Side-chain requirements of a nanobody designed against a Flavobacterium DUF3592 domain

A binder at this site had to accommodate two kinds of chemistry, since aromatic and aliphatic side chains that gain from burial lay among glutamates and lysines that need water or polar partners. The target was a DUF3592 domain-containing protein from an unclassified Flavobacterium, and the binder was a nanobody. All structures and binding outcomes described here were predicted by computer rather than measured.

Target sequence: MINKLILKEAQILNFLYLMFILGSLYAVYRGTHRQDYLKQNCEFTIGRAFEYTGTGGNNGFVAYKYFVNGSIYKGDVRRNFEKASPLGKYYVLKYSKIKPEISEIYLNEEVTDSGKIVKAGFKYQKE

Starting nanobody sequence: QVKLQQSGGGLVQPGGSLRLSCAASESLSKFLVMGWYRQAPGNQRELVATINVLGSTKYADSVKGRFTISRDNAKNTVYLQMNNLEPGDTAVYYCNLLRAYGTTSSVHYWGQGTQVTVSS

Computed backbone of the complex, before any changes:
Amino acid sequence: MINKLILKEAQILNFLYLMFILGSLYAVYRGTHRQDYLKQNCEFTIGRAFEYTGTGGNNGFVAYKYFVNGSIYKGDVRRNFEKASPLGKYYVLKYSKIKPEISEIYLNEEVTDSGKIVKAGFKYQKE
Amino acid sequence: QVKLQQSGGGLVQPGGSLRLSCAASESLSKFLVMGWYRQAPGNQRELVATINVLGSTKYADSVKGRFTISRDNAKNTVYLQMNNLEPGDTAVYYCNLLRAYGTTSSVHYWGQGTQVTVSS
Repeated sequence: MINKLILKEAQILNFLYLMFILGSLYAVYRGTHRQDYLKQNCEFTIGRAFEYTGTGGNNGFVAYKYFVNGSIYKGDVRRNFEKASPLGKYYVLKYSKIKPEISEIYLNEEVTDSGKIVKAGFKYQKE
Repeated sequence: QVKLQQSGGGLVQPGGSLRLSCAASESLSKFLVMGWYRQAPGNQRELVATINVLGSTKYADSVKGRFTISRDNAKNTVYLQMNNLEPGDTAVYYCNLLRAYGTTSSVHYWGQGTQVTVSS
């Protein structure tokens, strides 16, 4: 009885350890797949930074939005506290044509051309 | 591997013009930023001009109004038109294309360099 219980506890611990390892491997696999989407079938457009987000007092992320084929998408990027606020400004953004919710915004590449901003789907929409 | 082939340098008198070309082996639409740097003997390499994938340009103060960066996506070529050249523009000019793979990951591709010499 007791030896079977000790063995069963060891098997449970080994199973939990294996699940942790498999979960970690899956997270790495998911991360590399995200980069593959942005390496191959991608396109550049414009994103707008609009809000600081995060928990606690820091709000350590910058939320941004963009449009693909008339649909709105959102993302975030880690905030750089050493730089001026990006909020309300427009930047170059890369998204996956296969999974448009996968994107990267480039806060060093501001876009100020209003014609391009409107063609990307922002504020001066007509018809 | 992306290959960059530069052309268009040479010797010119002050006040003259040159046009540098940088032909890429891949579509320019894959690169976030395209640009030109220069390095004179004994100096560090300095930025001259960039154009990003959406067409926004940046220029060093020393070349504003005299140099124009442009591109032709059909030819996969980036250009630097240099007008009213001065002896201080003498340097080796390098084409650079930046491909970003994430916020922390980027690859720079450099051309072989072309000499520009401005002398009387």

Residues are numbered sequentially along each chain, without an antibody numbering scheme. In the starting model, the binder's CDR1 and CDR2 loops met the target around Phe44, Val92 and Glu109, while CDR3 reached Lys39, Lys94, Glu104 and Tyr106. Each design was made from the best design so far and compared with it.

1. Modeling suggested that, upon mutation of leucine 32 to arginine in CDR1, the binder lost much of its affinity. Leucine had nestled against the target's Phe44, Val92, Tyr106 and Glu109, whereas the arginine design could not be placed reliably. A long, charged side chain probably suited this largely hydrophobic patch poorly, despite the nearby glutamate.

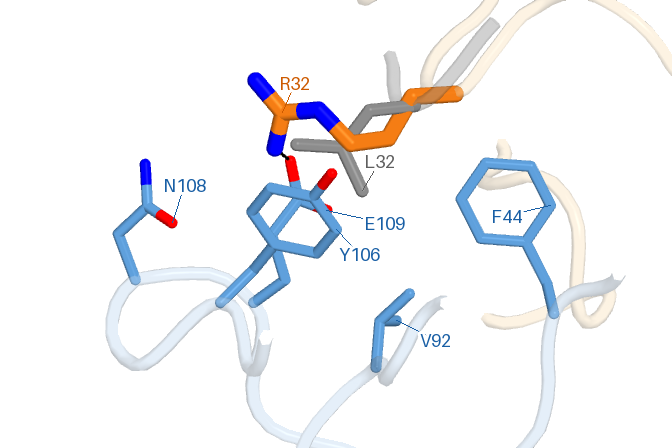
Leucine 32 (old side chain, gray) to arginine (new, orange), with the target's Phe44, Val92, Tyr106, Asn108 and Glu109 in blue. In every panel, a dashed line is a polar contact in that particular model; the text goes by what most predictions agree on, which may be fewer bonds.

2. Our calculations indicated that mutating phenylalanine 31 to methionine in CDR1 and leucine 54 to isoleucine in CDR2 was roughly neutral toward complex formation. Either residue at position 31 only grazed the target's Phe44. Ile54 kept leucine's contacts with target Ile46, Val92 and Lys116 and added Thr45 and Val111, but the binder's Gly102 lost its backbone hydrogen bond to target Glu104. Neither mutation was retained.

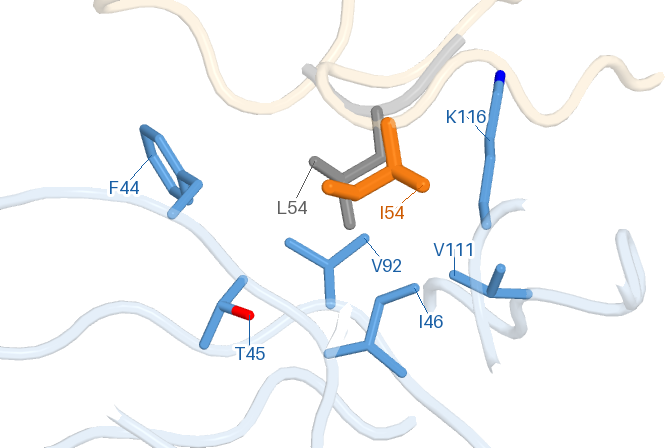
Leucine 54 to isoleucine, with target Phe44, Thr45, Ile46, Val92, Val111 and Lys116.

3. Mutating leucine 32 to methionine yielded a binder predicted to grip the target far less firmly. Methionine met the same target residues, Phe44, Val92, Tyr106 and Glu109, so the contacts did not explain the loss. Leucine's branched shape may have mattered as well as its hydrophobicity.

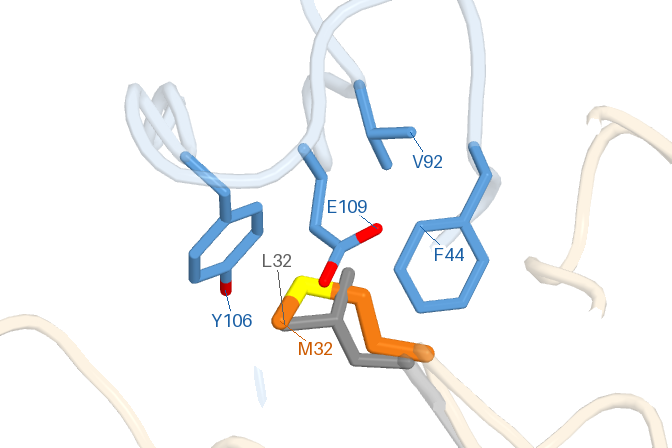
Leucine 32 to methionine, with target Phe44, Val92, Tyr106 and Glu109.

4. Benchmarked against the best design so far, the phenylalanine 31 to arginine variant ranked lower for predicted binding. A marginal contact with the target's Phe44 disappeared, and arginine found no lasting partner. So small a change hardly accounted for the result, which might instead have reflected an effect on CDR1 conformation.

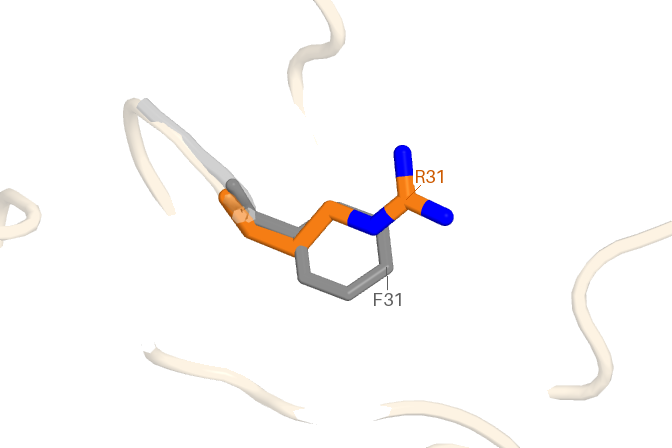
Phenylalanine 31 to arginine, with no target residue near enough to be drawn.

5. When serine 56 to asparagine in CDR2 and arginine 99 to phenylalanine in CDR3 were introduced together, predicted binding improved. Ser56 had brushed the target's Glu110 and Val111, and Asn56 brushed only Glu110. Arg99 had scarcely reached target Lys39, whereas Phe99 lay against it. Replacing a positive charge beside lysine with a ring was plausibly helpful, although neither mutation was tested alone. Both were carried forward.

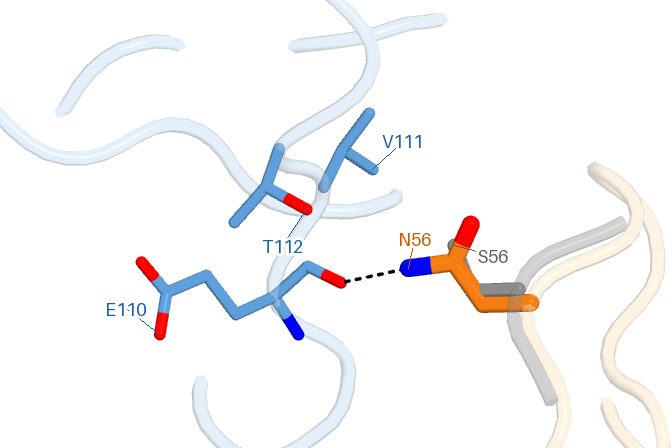
Serine 56 to asparagine, with target Glu110, Val111 and Thr112.

6. Modeling suggested that, upon mutation of leucine 32 to glutamine, affinity fell sharply. Leucine's seat among the target's Phe44, Val92, Tyr106 and Glu109 gave way to an uncertain binding geometry. Burying a polar amide there was probably costly, and the three replacements together implied a need for both nonpolar character and a particular shape.

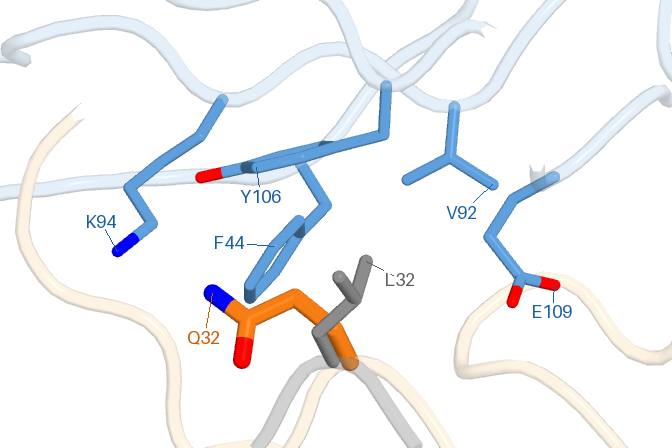
Leucine 32 to glutamine, with target Phe44, Val92, Lys94, Tyr106 and Glu109.

7. Our calculations indicated that mutating glycine 102 to serine in CDR3 disfavored complex formation. Glycine's backbone had hydrogen-bonded to the target's Glu104, while serine only skimmed Glu104 and Tyr106. The binder's Thr103 gained contact with Tyr106, but its Phe99 left target Lys39. The loop may have relied on backbone angles that glycine adopts most easily.

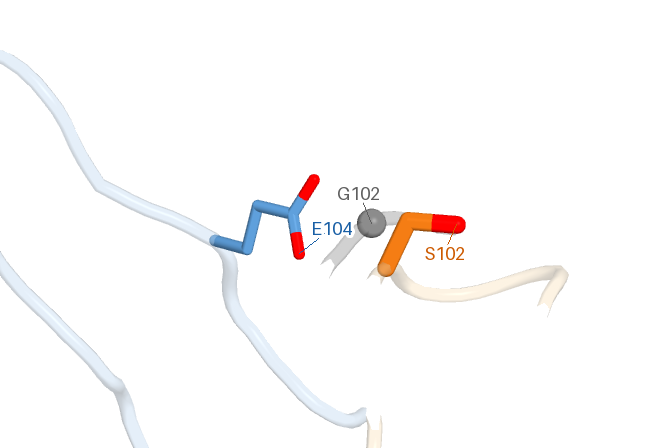
Glycine 102 to serine, with target Glu104.

8. Mutating asparagine 52 to serine and valine 53 to isoleucine, both in CDR2, gave a binder expected to hold the target less firmly. The shorter Ser52 lost asparagine's hydrogen bond to the target's Glu109, while Ile53 rested against target Phe44 as valine had. The binder's Tyr101 gained contact with target Leu38. This design alone could not apportion the loss between the mutations.

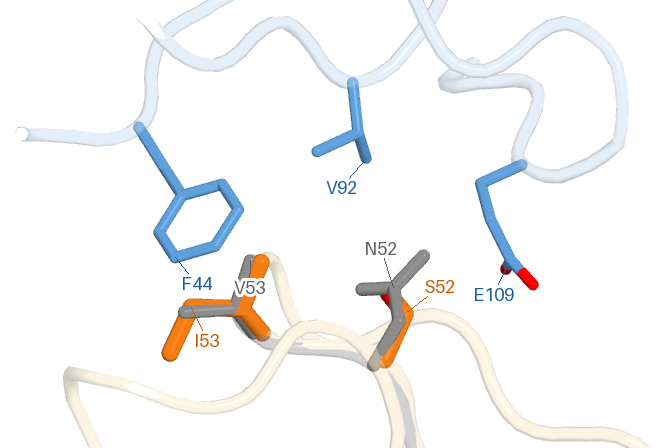
Asparagine 52 to serine and valine 53 to isoleucine, with target Phe44, Val92 and Glu109.

9. Against the best design so far, the threonine 103 to serine variant ranked higher for predicted binding. Both residues made a backbone hydrogen bond to the target's Glu104. Elsewhere in CDR3, Gly102 lost its own bond to Glu104, and Tyr101 settled against target Leu38. Removing threonine's methyl group may have let the loop fit the target helix better. Ser103 was carried forward.

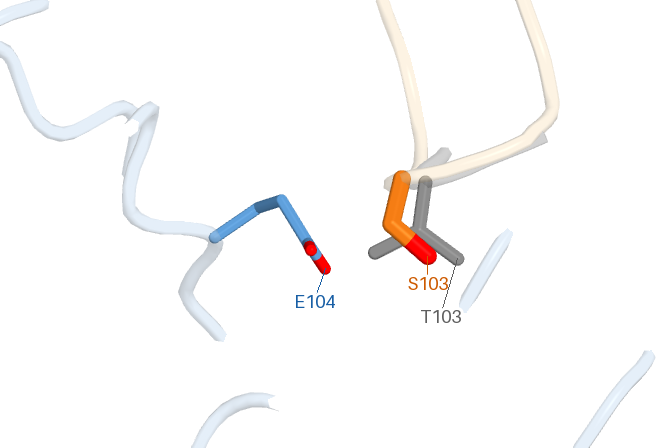
Threonine 103 to serine, with target Glu104.

10. When leucine 28 to isoleucine was introduced into CDR1, predicted binding weakened. Neither residue touched the target consistently, yet the binder's Tyr101 lost contact with target Leu38. The effect was presumably indirect, perhaps arising from altered packing within the nanobody.

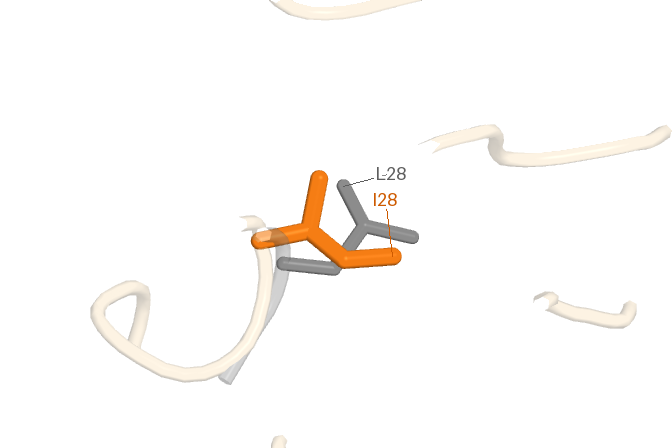
Leucine 28 to isoleucine, with no target residue within drawing range.

11. Modeling suggested that, upon mutation of leucine 54 to aspartate and alanine 100 to glutamate, the binder lost a great deal of affinity. Leu54 had covered the target's Ile46 and Val92, and CDR3's Ala100 had sat against target Tyr106, with their backbones bonded to target Lys116 and Lys94, respectively. No dependable complex emerged afterward. Either carboxylate could have been costly to bury, despite the neighboring lysines.

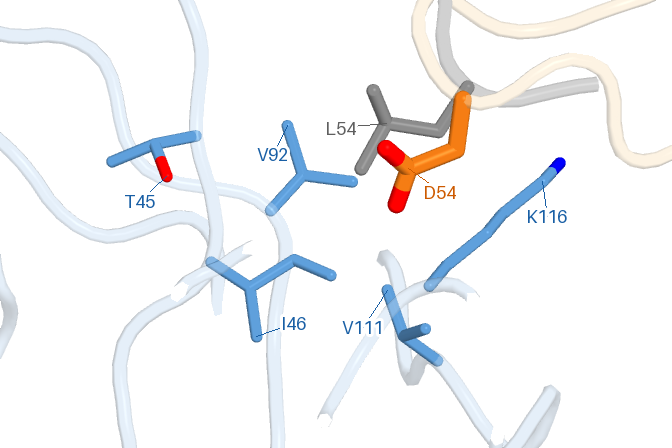
Leucine 54 to aspartate, with target Thr45, Ile46, Val92, Val111 and Lys116.

12. Our calculations indicated that mutating both asparagine 52 and valine 53 to tyrosine strongly disfavored complex formation. The original residues had hydrogen-bonded to the target's Glu109 and leaned on its Phe44, respectively, but the new design had no well-defined position on the target. One or both rings may have been too bulky.

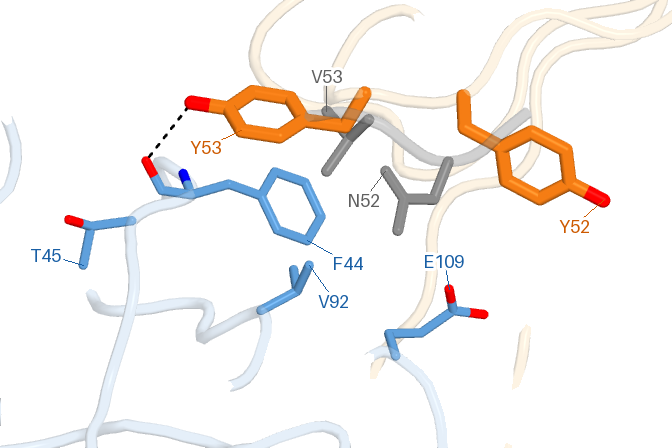
Asparagine 52 and valine 53 to tyrosine, with target Phe44, Thr45, Val92 and Glu109.

13. Mutating asparagine 52 to serine alone yielded a binder predicted to grip about as firmly as the best design so far, and Asn52 was kept. Serine merely grazed the target's Val92 and Glu109, so the hydrogen bond to Glu109 appeared dispensable. This pointed to Ile53 as the likelier liability in design 8, although that design had lacked Ser103.

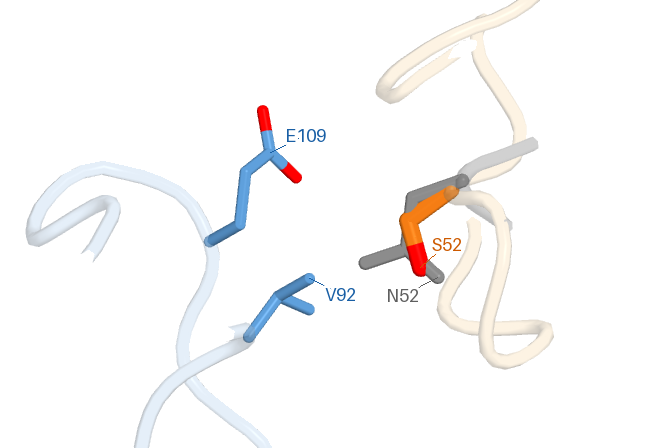
Asparagine 52 to serine, with target Val92 and Glu109.

14. Benchmarked against the best design so far, the serine 29 to tyrosine variant in CDR1 ranked lower for computed binding. The ring made only glancing contact with the target's Phe44, as serine had. The binder's Gly102 regained its bond to target Glu104, while Tyr101 lost target Leu38. This reversed the exchange in design 9, hinting that the Leu38 contact was the more valuable.

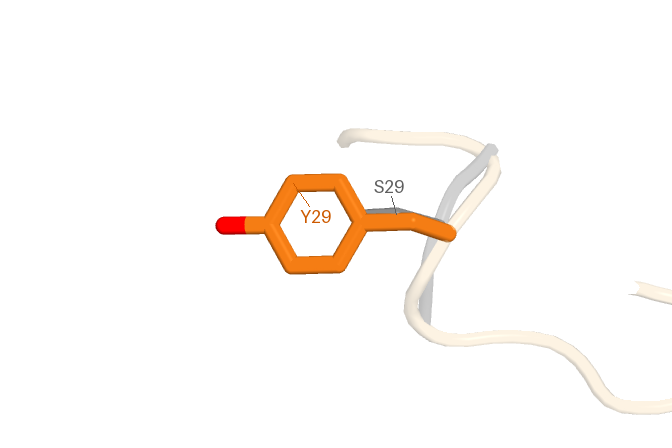
Serine 29 to tyrosine, with no target residue close enough to appear.

15. When valine 53 to leucine was introduced, predicted binding weakened greatly. Valine had fitted against the target's Phe44, whereas leucine left the complex without a trustworthy model. Together with designs 8 and 12, this suggested little room for a larger side chain.

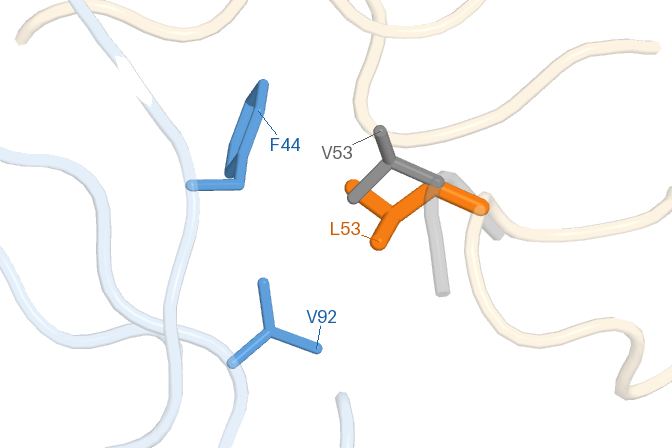
Valine 53 to leucine, with target Phe44 and Val92.

16. Modeling suggested that, upon mutation of leucine 54 to phenylalanine, the binder gained affinity. The ring preserved the contacts with the target's Ile46 and Val92 and the backbone bond to Lys116, while also lying against Phe44, Thr45, Val111 and Lys116. Nearby, the binder's Asn52 hydrogen-bonded to the backbone of target Glu110, Val53 reached Val92, and Asn56 reached Val111. The broad ring apparently filled this surface better and seated CDR2 more closely. Phe54 was carried forward.

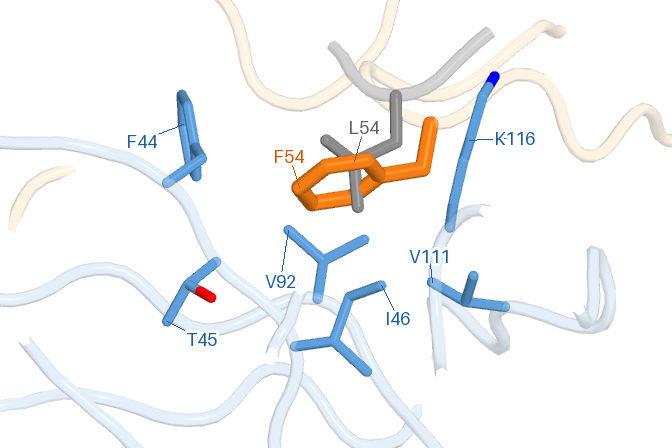
Leucine 54 to phenylalanine, with target Phe44, Thr45, Ile46, Val92, Val111 and Lys116.

17. Our calculations indicated that mutating phenylalanine 54 to serine disfavored complex formation. The backbone bond to the target's Lys116 survived, but all of the ring's packing vanished. The binder's Val33, Asn52 and Asn56 also lost contacts with target Glu109, Glu110 and Val111, respectively. The advantage of Phe54 therefore seemed to lie in its nonpolar bulk.

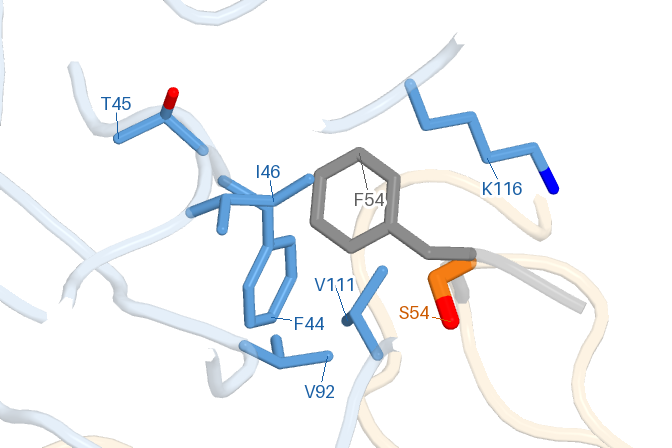
Phenylalanine 54 to serine, with target Phe44, Thr45, Ile46, Val92, Val111 and Lys116.

Design 16 was the best overall, carrying Phe54, Asn56, Phe99 and Ser103. Its interface was modeled with confidence, and its predicted binding far exceeded that of the starting nanobody.

Final nanobody sequence: QVKLQQSGGGLVQPGGSLRLSCAASESLSKFLVMGWYRQAPGNQRELVATINVFGNTKYADSVKGRFTISRDNAKNTVYLQMNNLEPGDTAVYYCNLLFAYGSTSSVHYWGQGTQVTVSS

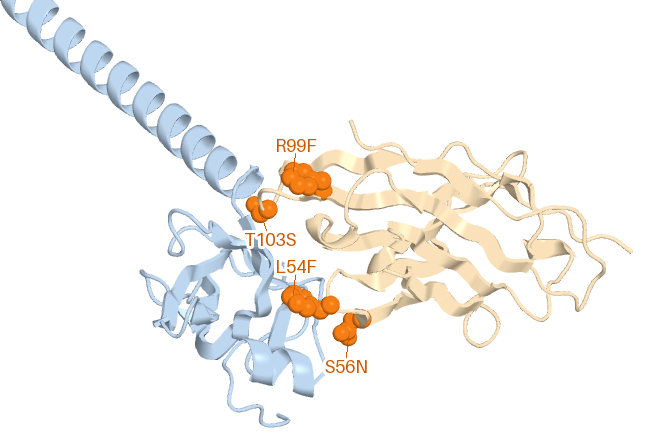
The final complex, with the target in pale blue, the binder in pale orange and the side chains that differ from the start as orange spheres.

The predictions favored a binder that covered the target's hydrophobic patch around Phe44 and Val92 with closely fitted side chains: leucine at position 32, a compact valine at 53 and an aromatic ring at 54. Polar groups lined the edge, where the binder's Lys58 formed a salt bridge with target Glu109, Asn56 hydrogen-bonded to target Thr112, and position 52 accepted asparagine or serine. In CDR3, the favored arrangement placed Phe99 against target Lys39 and Tyr101 against Gln35, Leu38 and Lys39, with small residues at 100, 102 and 103 and backbone bonds to target Lys94 and Glu104. The predictions argued against replacing Leu32 or Gly102, enlarging Val53, shrinking Phe54, placing acidic residues at 54 and 100 together, or assuming that peripheral CDR1 positions were free to vary.